# Reshaping a nanobody interface against NosA

The target is NosA, a type III export apparatus protein from Vibrionaceae, possibly one domain of it: MLDQMMKSLAVTLGVEDFIASNNGSYDIEVDQMSLTIRKQSSWLVWETVLPFQFEQHLNYQQEQALKHCMQLSLKTLRNAQSTLTVDHNNQLMVQGKMSMVNAAQEEFYSQLSQHVNLVAQFSDLLEHQSVNHSVNHRVWIP

The starting binder is a 114-residue nanobody: DVQLQESGGGLVQAGGSLRLSCAASGSIDSFFVMGWWRQAPGKEREFVARILSGIGSKLADSVKGRFTISIDSAENTLALQMNRLKPEDTAVYYCFALLHRQYWGQGTQVTVSS

Predicted starting complex, target first:
Amino acid sequence: MLDQMMKSLAVTLGVEDFIASNNGSYDIEVDQMSLTIRKQSSWLVWETVLPFQFEQHLNYQQEQALKHCMQLSLKTLRNAQSTLTVDHNNQLMVQGKMSMVNAAQEEFYSQLSQHVNLVAQFSDLLEHQSVNHSVNHRVWIP
Amino acid sequence: DVQLQESGGGLVQAGGSLRLSCAASGSIDSFFVMGWWRQAPGKEREFVARILSGIGSKLADSVKGRFTISIDSAENTLALQMNRLKPEDTAVYYCFALLHRQYWGQGTQVTVSS
């Protein structure tokens, strides 16, 4: 099931087939967004590492960025299967999951779509708060 | 139900430019992936470009440097700017979107004369 869904996803994204690791997990990068997908018991779990490393000494801008991310996380908690968490390297990440029981490809895409949307919003909050006042603005333009 | 409608196709001389647009009936920001595929007569449909909303974009190697893909959130449209067109770009161009399933437009013909 996961293998077929990942094959279909690669076609949709216009990239070469993704290759699973020995344990059946997928560690991929799409447009500089990291994505790890794995089976855990009866769940599919996916994770994206955000550009925020927890350190003992956060400056004011880092603290404000984290605060805004936590506020966004609280707003989405009621409606989303994805949560803000910290990995074993003290990096901020978004983790989402879905049950594999009666799972369909349409639900996989829907859940992944919501995950990517949250990643985009968190990444924007983190990048915006860390923009150097010396003129390097990173703005996506349509 | 999501509906996609392409516009901007037509006949153009080699070296010319066209801008394709795709109007979506739902909020364009809610789609996981939006993009363009094309199909020349007698060939299989091939990938042209896509945007992963809020993250980034990808173009096929055959169109890199000539085509640009973008989203206009205010008009709720996806655009494909096609520059330095070649006869081999002649095809029906399909807008597609992925949310919980793939949605396809009806296609717009692009013809590039030599």
């Amino acid at each position: 099931m996961l293998d077929q869904m990942m094959k279909s996803l690669a076609v949709t994204l216009g990239v070469e087939d993704f290759i699973a690791s020995n344990n059946g997990s997928y560690d991929i990068e799409v447009d500089q967004m990291s994505l790890t997908i794995r089976k855990q018991s009866s769940w599919l779990v996916w994770e994206t590492v955000l550009p925020f490393q927890f350190e003992q000494h956060l400056n004011y801008q880092q603290e404000q960025a984290l605060k805004h991310c936590m506020q966004l996380s609280l707003k989405t908690l009621r409606n989303a299967q994805s949560t803000l968490t910290v990995d074993h390297n003290n990096q901020l990440m978004v983790q989402g999951k879905m049950s594999m029981v009666n799972a369909a490809q349409e639900e996989f895409y829907s859940q992944l779509s919501q995950h990517v949307n949250l990643v985009a919003q968190f990444s924007d909050l983190l990048e915006h708060q860390s923009v150097n006042h010396s003129v390097n603005h990173r703005v996506w333009i349509p | 139900d999501v509906q996609l409608q392409e516009s901007g196709g037509g006949l153009v001389q080699a070296g010319g430019s066209l801008r394709l647009s795709c109007a979506a009936s739902g909020s364009i920001d809610s789609f996981f992936v939006m993009g363009w595929w094309r199909q020349a007569p007698g060939k299989e449909r091939e990938f042209v470009a896509r945007i992963l909303s809020g993250i980034g974009s990808k173009l096929a190697d055959s169109v890199k440097g000539r085509f640009t893909i973008s989203i206009d959130s205010a008009e709720n449209t996806l655009a494909l700017q096609m520059n330095r067109l070649k006869p081999e770009d002649t095809a029906v161009y399909y807008c597609f979107a992925l949310l919980h399933r793939q949605y396809w437009g009806q296609g717009t013909q692009v013809t590039v004369s030599s």

Numbering is sequential along each chain and follows no antibody scheme. All structures and binding effects here come from computationally modelling and scoring interfaces, without measurement.

The site spans two helical stretches of the target, L9–L13 and Q105–A120, along with G14, V15 and the V30–M33 segment. The binder's CDR1 lies against target L112, S113 and V116. CDR2 reaches G14, V15 and V30–M33, while CDR3 meets T12, E106, Y109 and S110. Framework residues W37 and F47 cover target V11 and G14. Each round alters the current lead, initially the starting binder, and is compared with it.

## Round 1: L52→R, S57→R, K58→Y

This CDR2 variant is far inferior by the score and is dropped. In the lead, L52 rests against target V30 and V116, the S57 backbone hydrogen-bonds to target D31, and K58 lies over target G14 and V15. The variant has no reliable pose, so its contacts are unknown. Putting a charge between two valines is one plausible cost.

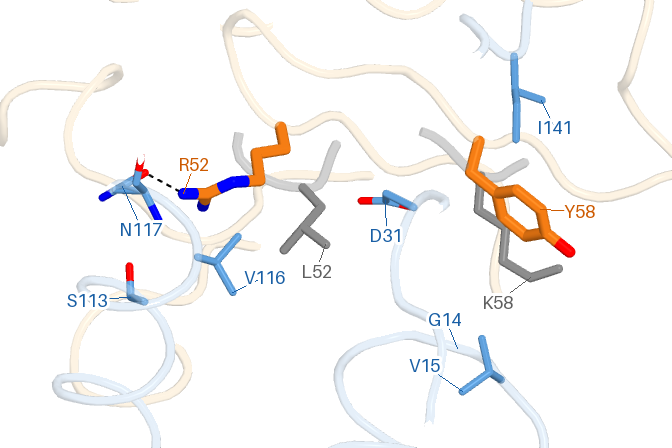
L52→R and K58→Y near target G14, V15, D31 and V116, with old side chains gray, new ones orange and target residues blue. Dashes in these pictures mark polar contacts in a single prediction; the text counts only contacts that most of the models share.

## Round 2: R50→S, F96→R

Predicted binding is much weaker, and the lead stands. CDR2's R50 makes a salt bridge with target D31 and a hydrogen bond to the target L13 backbone, which serine is probably too short to reach. CDR3's F96 only grazes target T12. The variant cannot be placed confidently, and either substitution could be responsible.

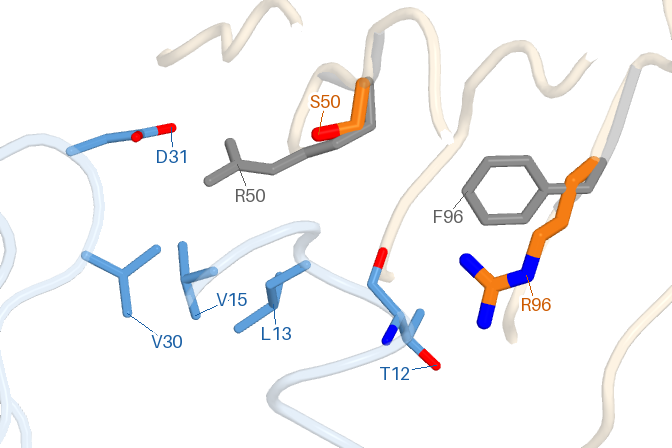
R50→S and F96→R, overlaid on the earlier pose, near target T12, L13 and D31.

## Round 3: R50→K, I55→V, R101→P

The modelled interaction gets much weaker, with no trustworthy pose, so the lead is unchanged. Lysine keeps the charge of R50 but lacks the branched group that can engage two partners. Valine shortens CDR2's I55, which contacts target D31, M33 and A120. Proline replaces CDR3's R101, beside target E106, and restricts the backbone. Even conservative changes may cost something, though none is isolated here.

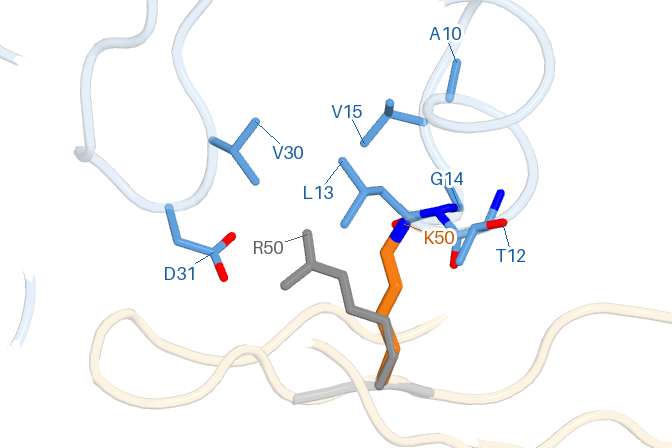
R50→K, overlaid on the earlier pose, near target L13, V30 and D31.

## Round 4: L52→F, S57→D, R101→V

This combination scores far below the lead and is set aside. Its placement is uncertain, leaving only inference. Phenylalanine may crowd the space L52 fills by target V30 and V116. Aspartate brings a negative charge near target D31, and valine removes a positive one near target E106.

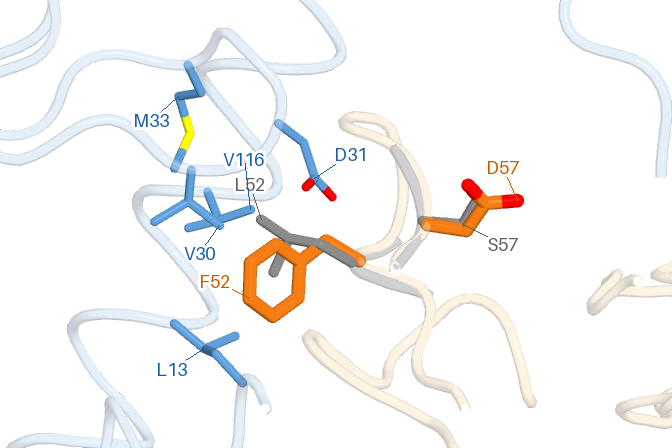
L52→F and S57→D, overlaid on the earlier pose, near target V30, D31 and V116.

## Round 5: G56→N, K58→I, L98→I

The variant is predicted to bind far more weakly and is discarded, again without a dependable pose. CDR2's G56 hardly meets target D31, but glycine may permit a turn that other residues strain. Isoleucine removes the charge of K58 above target G14 and V15. It also moves the branch point of CDR3's L98, which sits against target T12 and Y109.

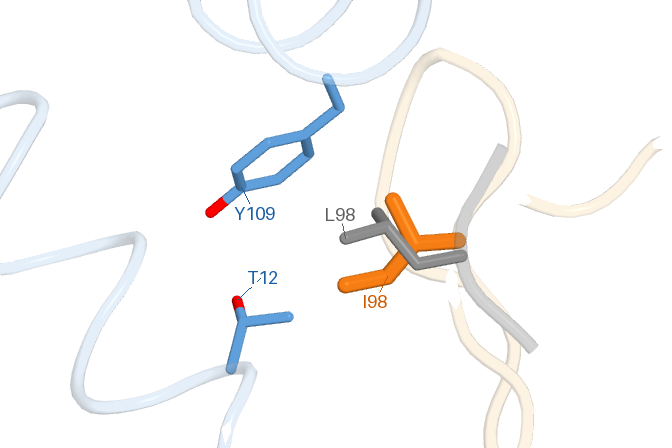
L98→I beside target T12 and Y109.

## Round 6: D29→L, I55→F

The score is essentially unchanged, and neither substitution is carried forward. CDR1 position 29 only brushes target N117, before and after. F55 gives up target D31, keeps M33 and A120, and adds Q32, V116 and V119. Binder L52 also reaches target M33, and the L99 backbone bonds to target S113. The ring fits this largely nonpolar patch, yet the added contacts bring no net predicted gain.

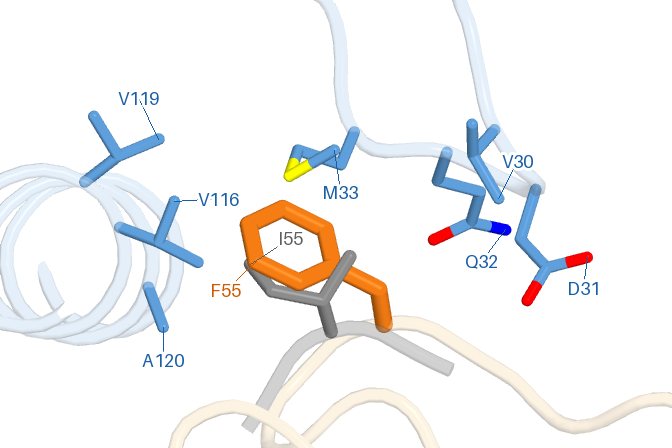
I55→F among target Q32, M33, V116, V119 and A120.

## Round 7: F32→L, K58→R

This pair is far superior by the score and becomes the current lead. In CDR1, L32 keeps the phenylalanine's contacts with target L112, S113 and V116 but loses L9. R58 stays against target V15 and now hydrogen-bonds to the G14 backbone, while binder I55 gains target V116. Arginine suits an exposed backbone carbonyl, and leucine may sit more easily against the helix. Their contributions cannot be separated.

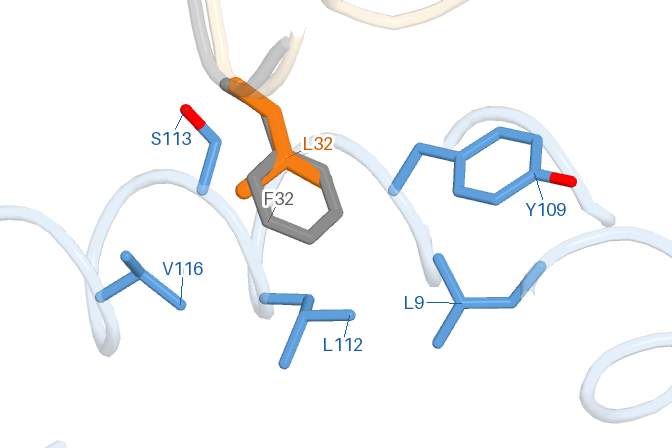
F32→L near target L9, L112, S113 and V116.

## Round 8: L32→F, L99→P

The modelled interaction gets weaker, so the lead keeps both leucines. F32 regains target L9 and adds Y109, but loses L112. CDR3's L99 skims target Y109 and S110, whereas proline skims only Y109. Binder R101 gains a salt bridge to target E106 as H100 loses contact with it. The result fits a preference for leucine at 32, but proline's constraint on the loop could also explain it.

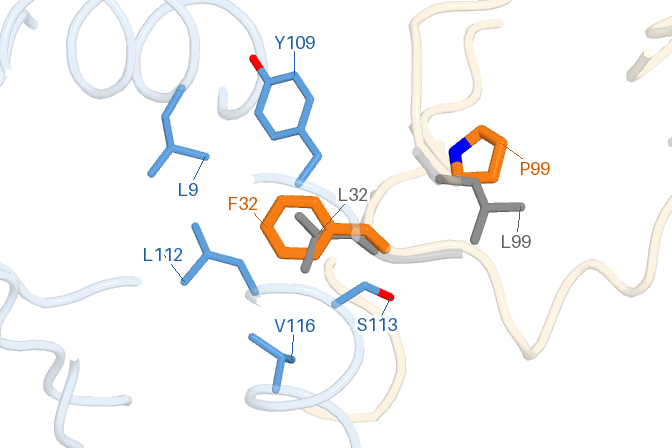
L32→F and L99→P near target L9, Y109, L112 and S113.

## Round 9: L99→Y, H100→D

The design is predicted to bind more tightly and takes over as lead. Where leucine made glancing contact, Y99 lies against target S110 and S113. It hydrogen-bonds to S110, including backbone to backbone, and its backbone bonds to S113. The binder's S30 backbone also gains a bond to target N117.

D100 stays beside target E106, an unpromising pairing of like charges, and binder R101 loses that contact. Tyrosine's fit to the polar helix face is therefore the likelier source of the gain, though it is not tested alone.

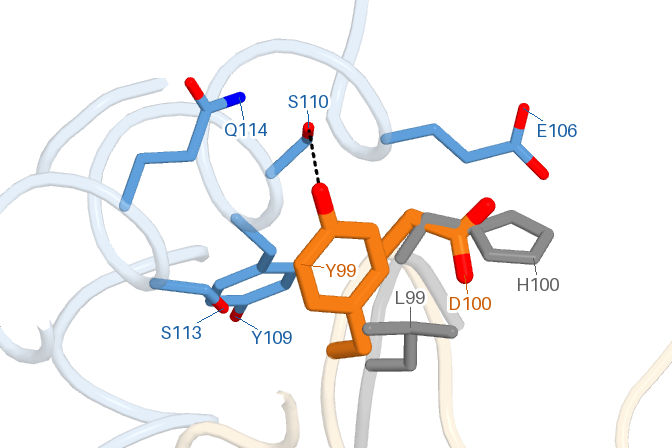
L99→Y and H100→D along target E106, S110, S113 and Q114.

## Round 10: S30→T, L52→N

Predicted binding weakens sharply, and the lead holds. T30 preserves CDR1's backbone bond to target N117. N52 trades the nonpolar contacts with target V30 and V116 for a hydrogen bond to N117. Binder F31, V33 and W37 gain contacts, but F47, R50 and I55 lose their packing against target G14, L13 and A120, respectively. New hydrogen bonds apparently do not repay the lost packing.

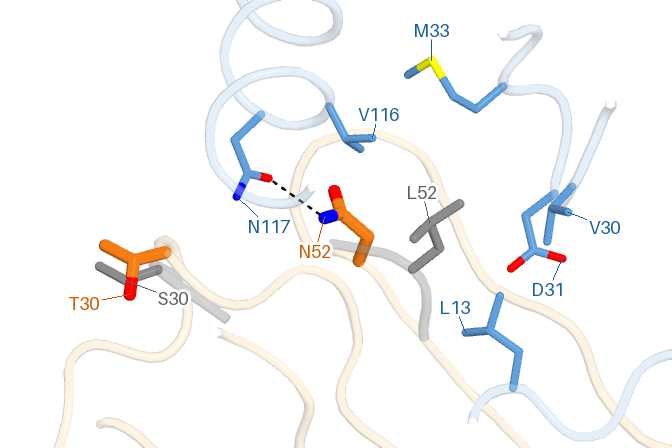
L52→N and S30→T near target V30, V116 and N117.

## Round 11: G56→Y, L98→A, Y99→W

The variant is far inferior by the score and is not kept. Y56 reaches target D31, M33 and V116, much more than glycine did, but the whole pose shifts. A98 contacts target T12 in place of Y109. W99 meets target E106 and loses tyrosine's bonds to S110 and S113, while the binder's S30 loses its bond to target N117. The bulkier residues may displace the binder from its polar contacts.

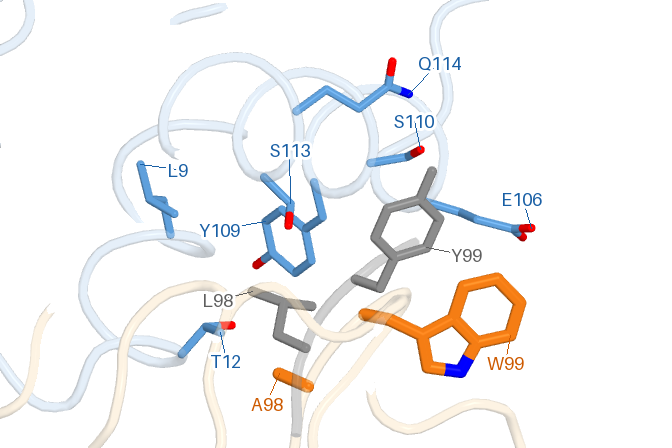
Y99→W and L98→A near target T12, E106, Y109, S110 and S113.

## Round 12: L52→E, G54→V

The modelled interaction gets far weaker, and the lead remains. No convincing pose emerges. Glutamate would place a charge against target V30 and V116, close to the acidic D31. CDR2's G54 scarcely contacts target A120, but valine could restrict the loop's shape.

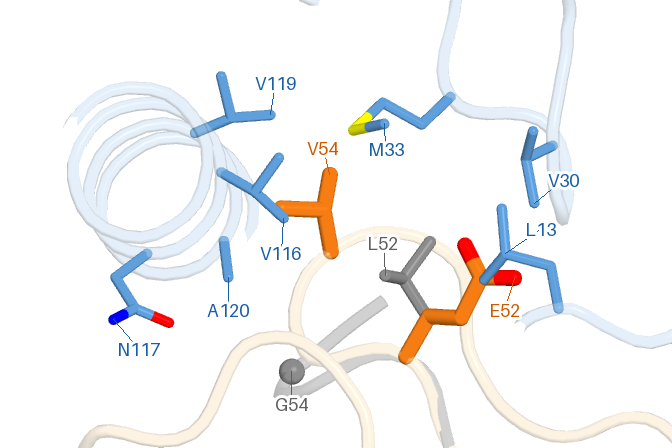
L52→E and G54→V, overlaid on the earlier pose, near target V30, V116 and A120.

## Round 13: G56→R, R101→N

This pair is predicted to bind much more weakly and is dropped, with its pose unresolved. In the lead, G56 is marginally in contact with target D31 and R101 has no stable partner, so lost contacts explain little. Arginine might seem suited to D31, but the loop may need glycine's flexibility more.

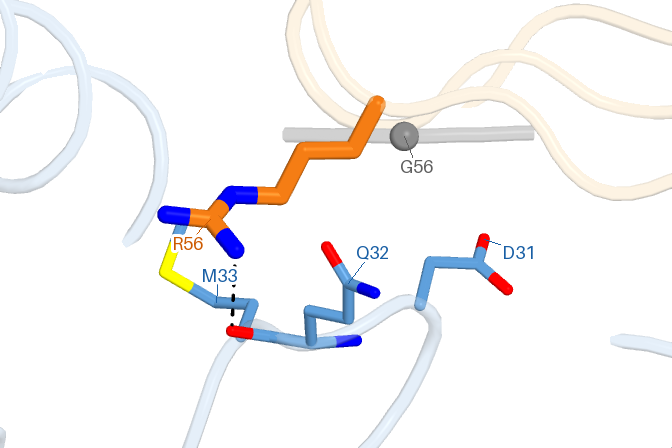
G56→R beside target D31, Q32 and M33.

## Round 14: S53→I, I55→F, F96→L

The variant is superior by the score and becomes the lead. F55 again spreads across target Q32, M33, V116, V119 and A120, leaving D31. CDR2's I53 has no lasting contact where serine grazed target V116, N117 and A120, and L96 loosens the contact with target T12.

Elsewhere, binder Y99 gains a hydrogen bond to target Q114, and L52 exchanges target V116 for M33. The backbone bond to target N117 passes from binder S30 to D29, and S57 loses its bond to target D31. Since F55 brought no net gain in round 6, any benefit may depend on its companions or on the changed lead.

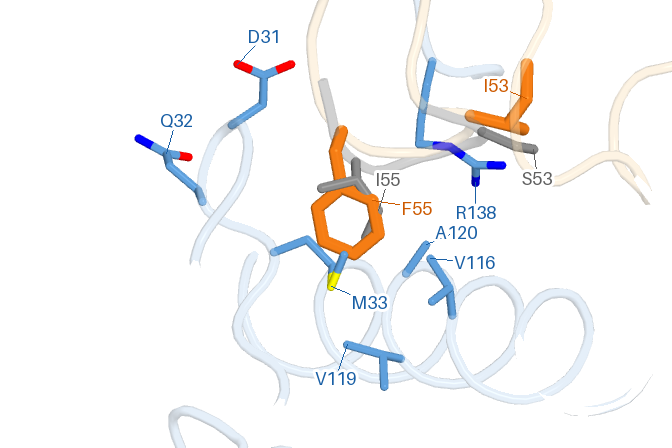
I55→F and S53→I near target Q32, M33, V116, V119 and A120.

## Round 15: D29→I, G56→D, L59→F

Predicted binding is far weaker, so the lead is retained. The pose shifts, and I29 loses the backbone bond to target N117. D56 presses against target D31, bringing like charges together. CDR2 position 59 has no consistent contact either way. Binder F55 loses target V119 and Y99 loses its bond to target S110, suggesting a disturbance across the interface.

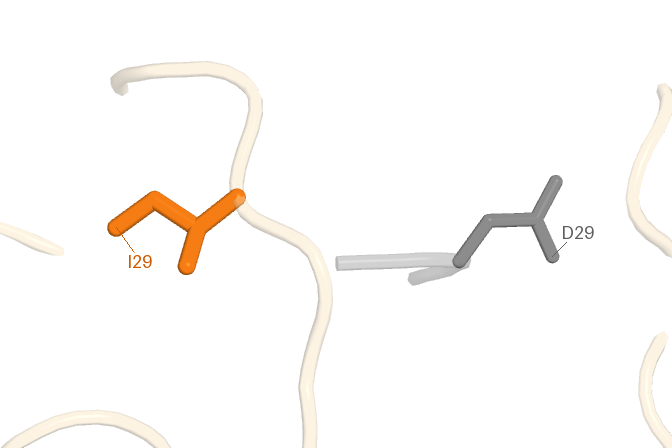
D29→I, with the old binder overlaid on the new pose and no target residue close enough to be drawn.

## The resulting design

The best design overall comes from round 14 and carries F32→L, S53→I, I55→F, K58→R, F96→L, L99→Y and H100→D. It is predicted to bind far more tightly than the start, with a confidently modelled interface.

Its sequence is: DVQLQESGGGLVQAGGSLRLSCAASGSIDSFLVMGWWRQAPGKEREFVARILIGFGSRLADSVKGRFTISIDSAENTLALQMNRLKPEDTAVYYCLALYDRQYWGQGTQVTVSS

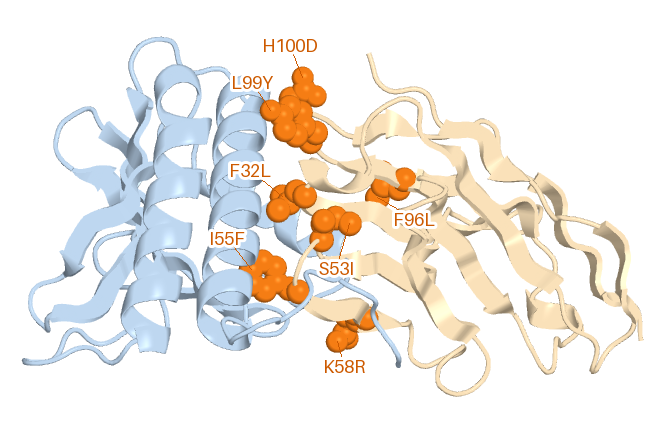
The whole final complex, with the target pale blue, the binder pale orange and side chains that differ from the start as orange spheres.

## What this target wants from a binder

The predictions favor nonpolar side chains over the target's V30, M33 and L112–A120 surface: leucine at binder positions 32 and 52, with room for phenylalanine at 55. They favor arginine at 50 for target D31 and the L13 backbone, and at 58 for the G14 backbone. Tyrosine at 99 suits target S110, S113 and Q114.

Supporting contacts come from binder W37 and F47 at target V11 and G14, binder L98 and Q102 at target T12, and the binder's D29 backbone at target N117. Binder R101 forms a salt bridge with target E106 in the final model. Its neighbor D100 sits near that same negative charge and is not shown to help.

The predictions argue against replacing binder R50, L52 or G56, and against adding acidic residues near target D31, since every such variant scores far lower. Substitutions always come in groups here, so these preferences remain inferences.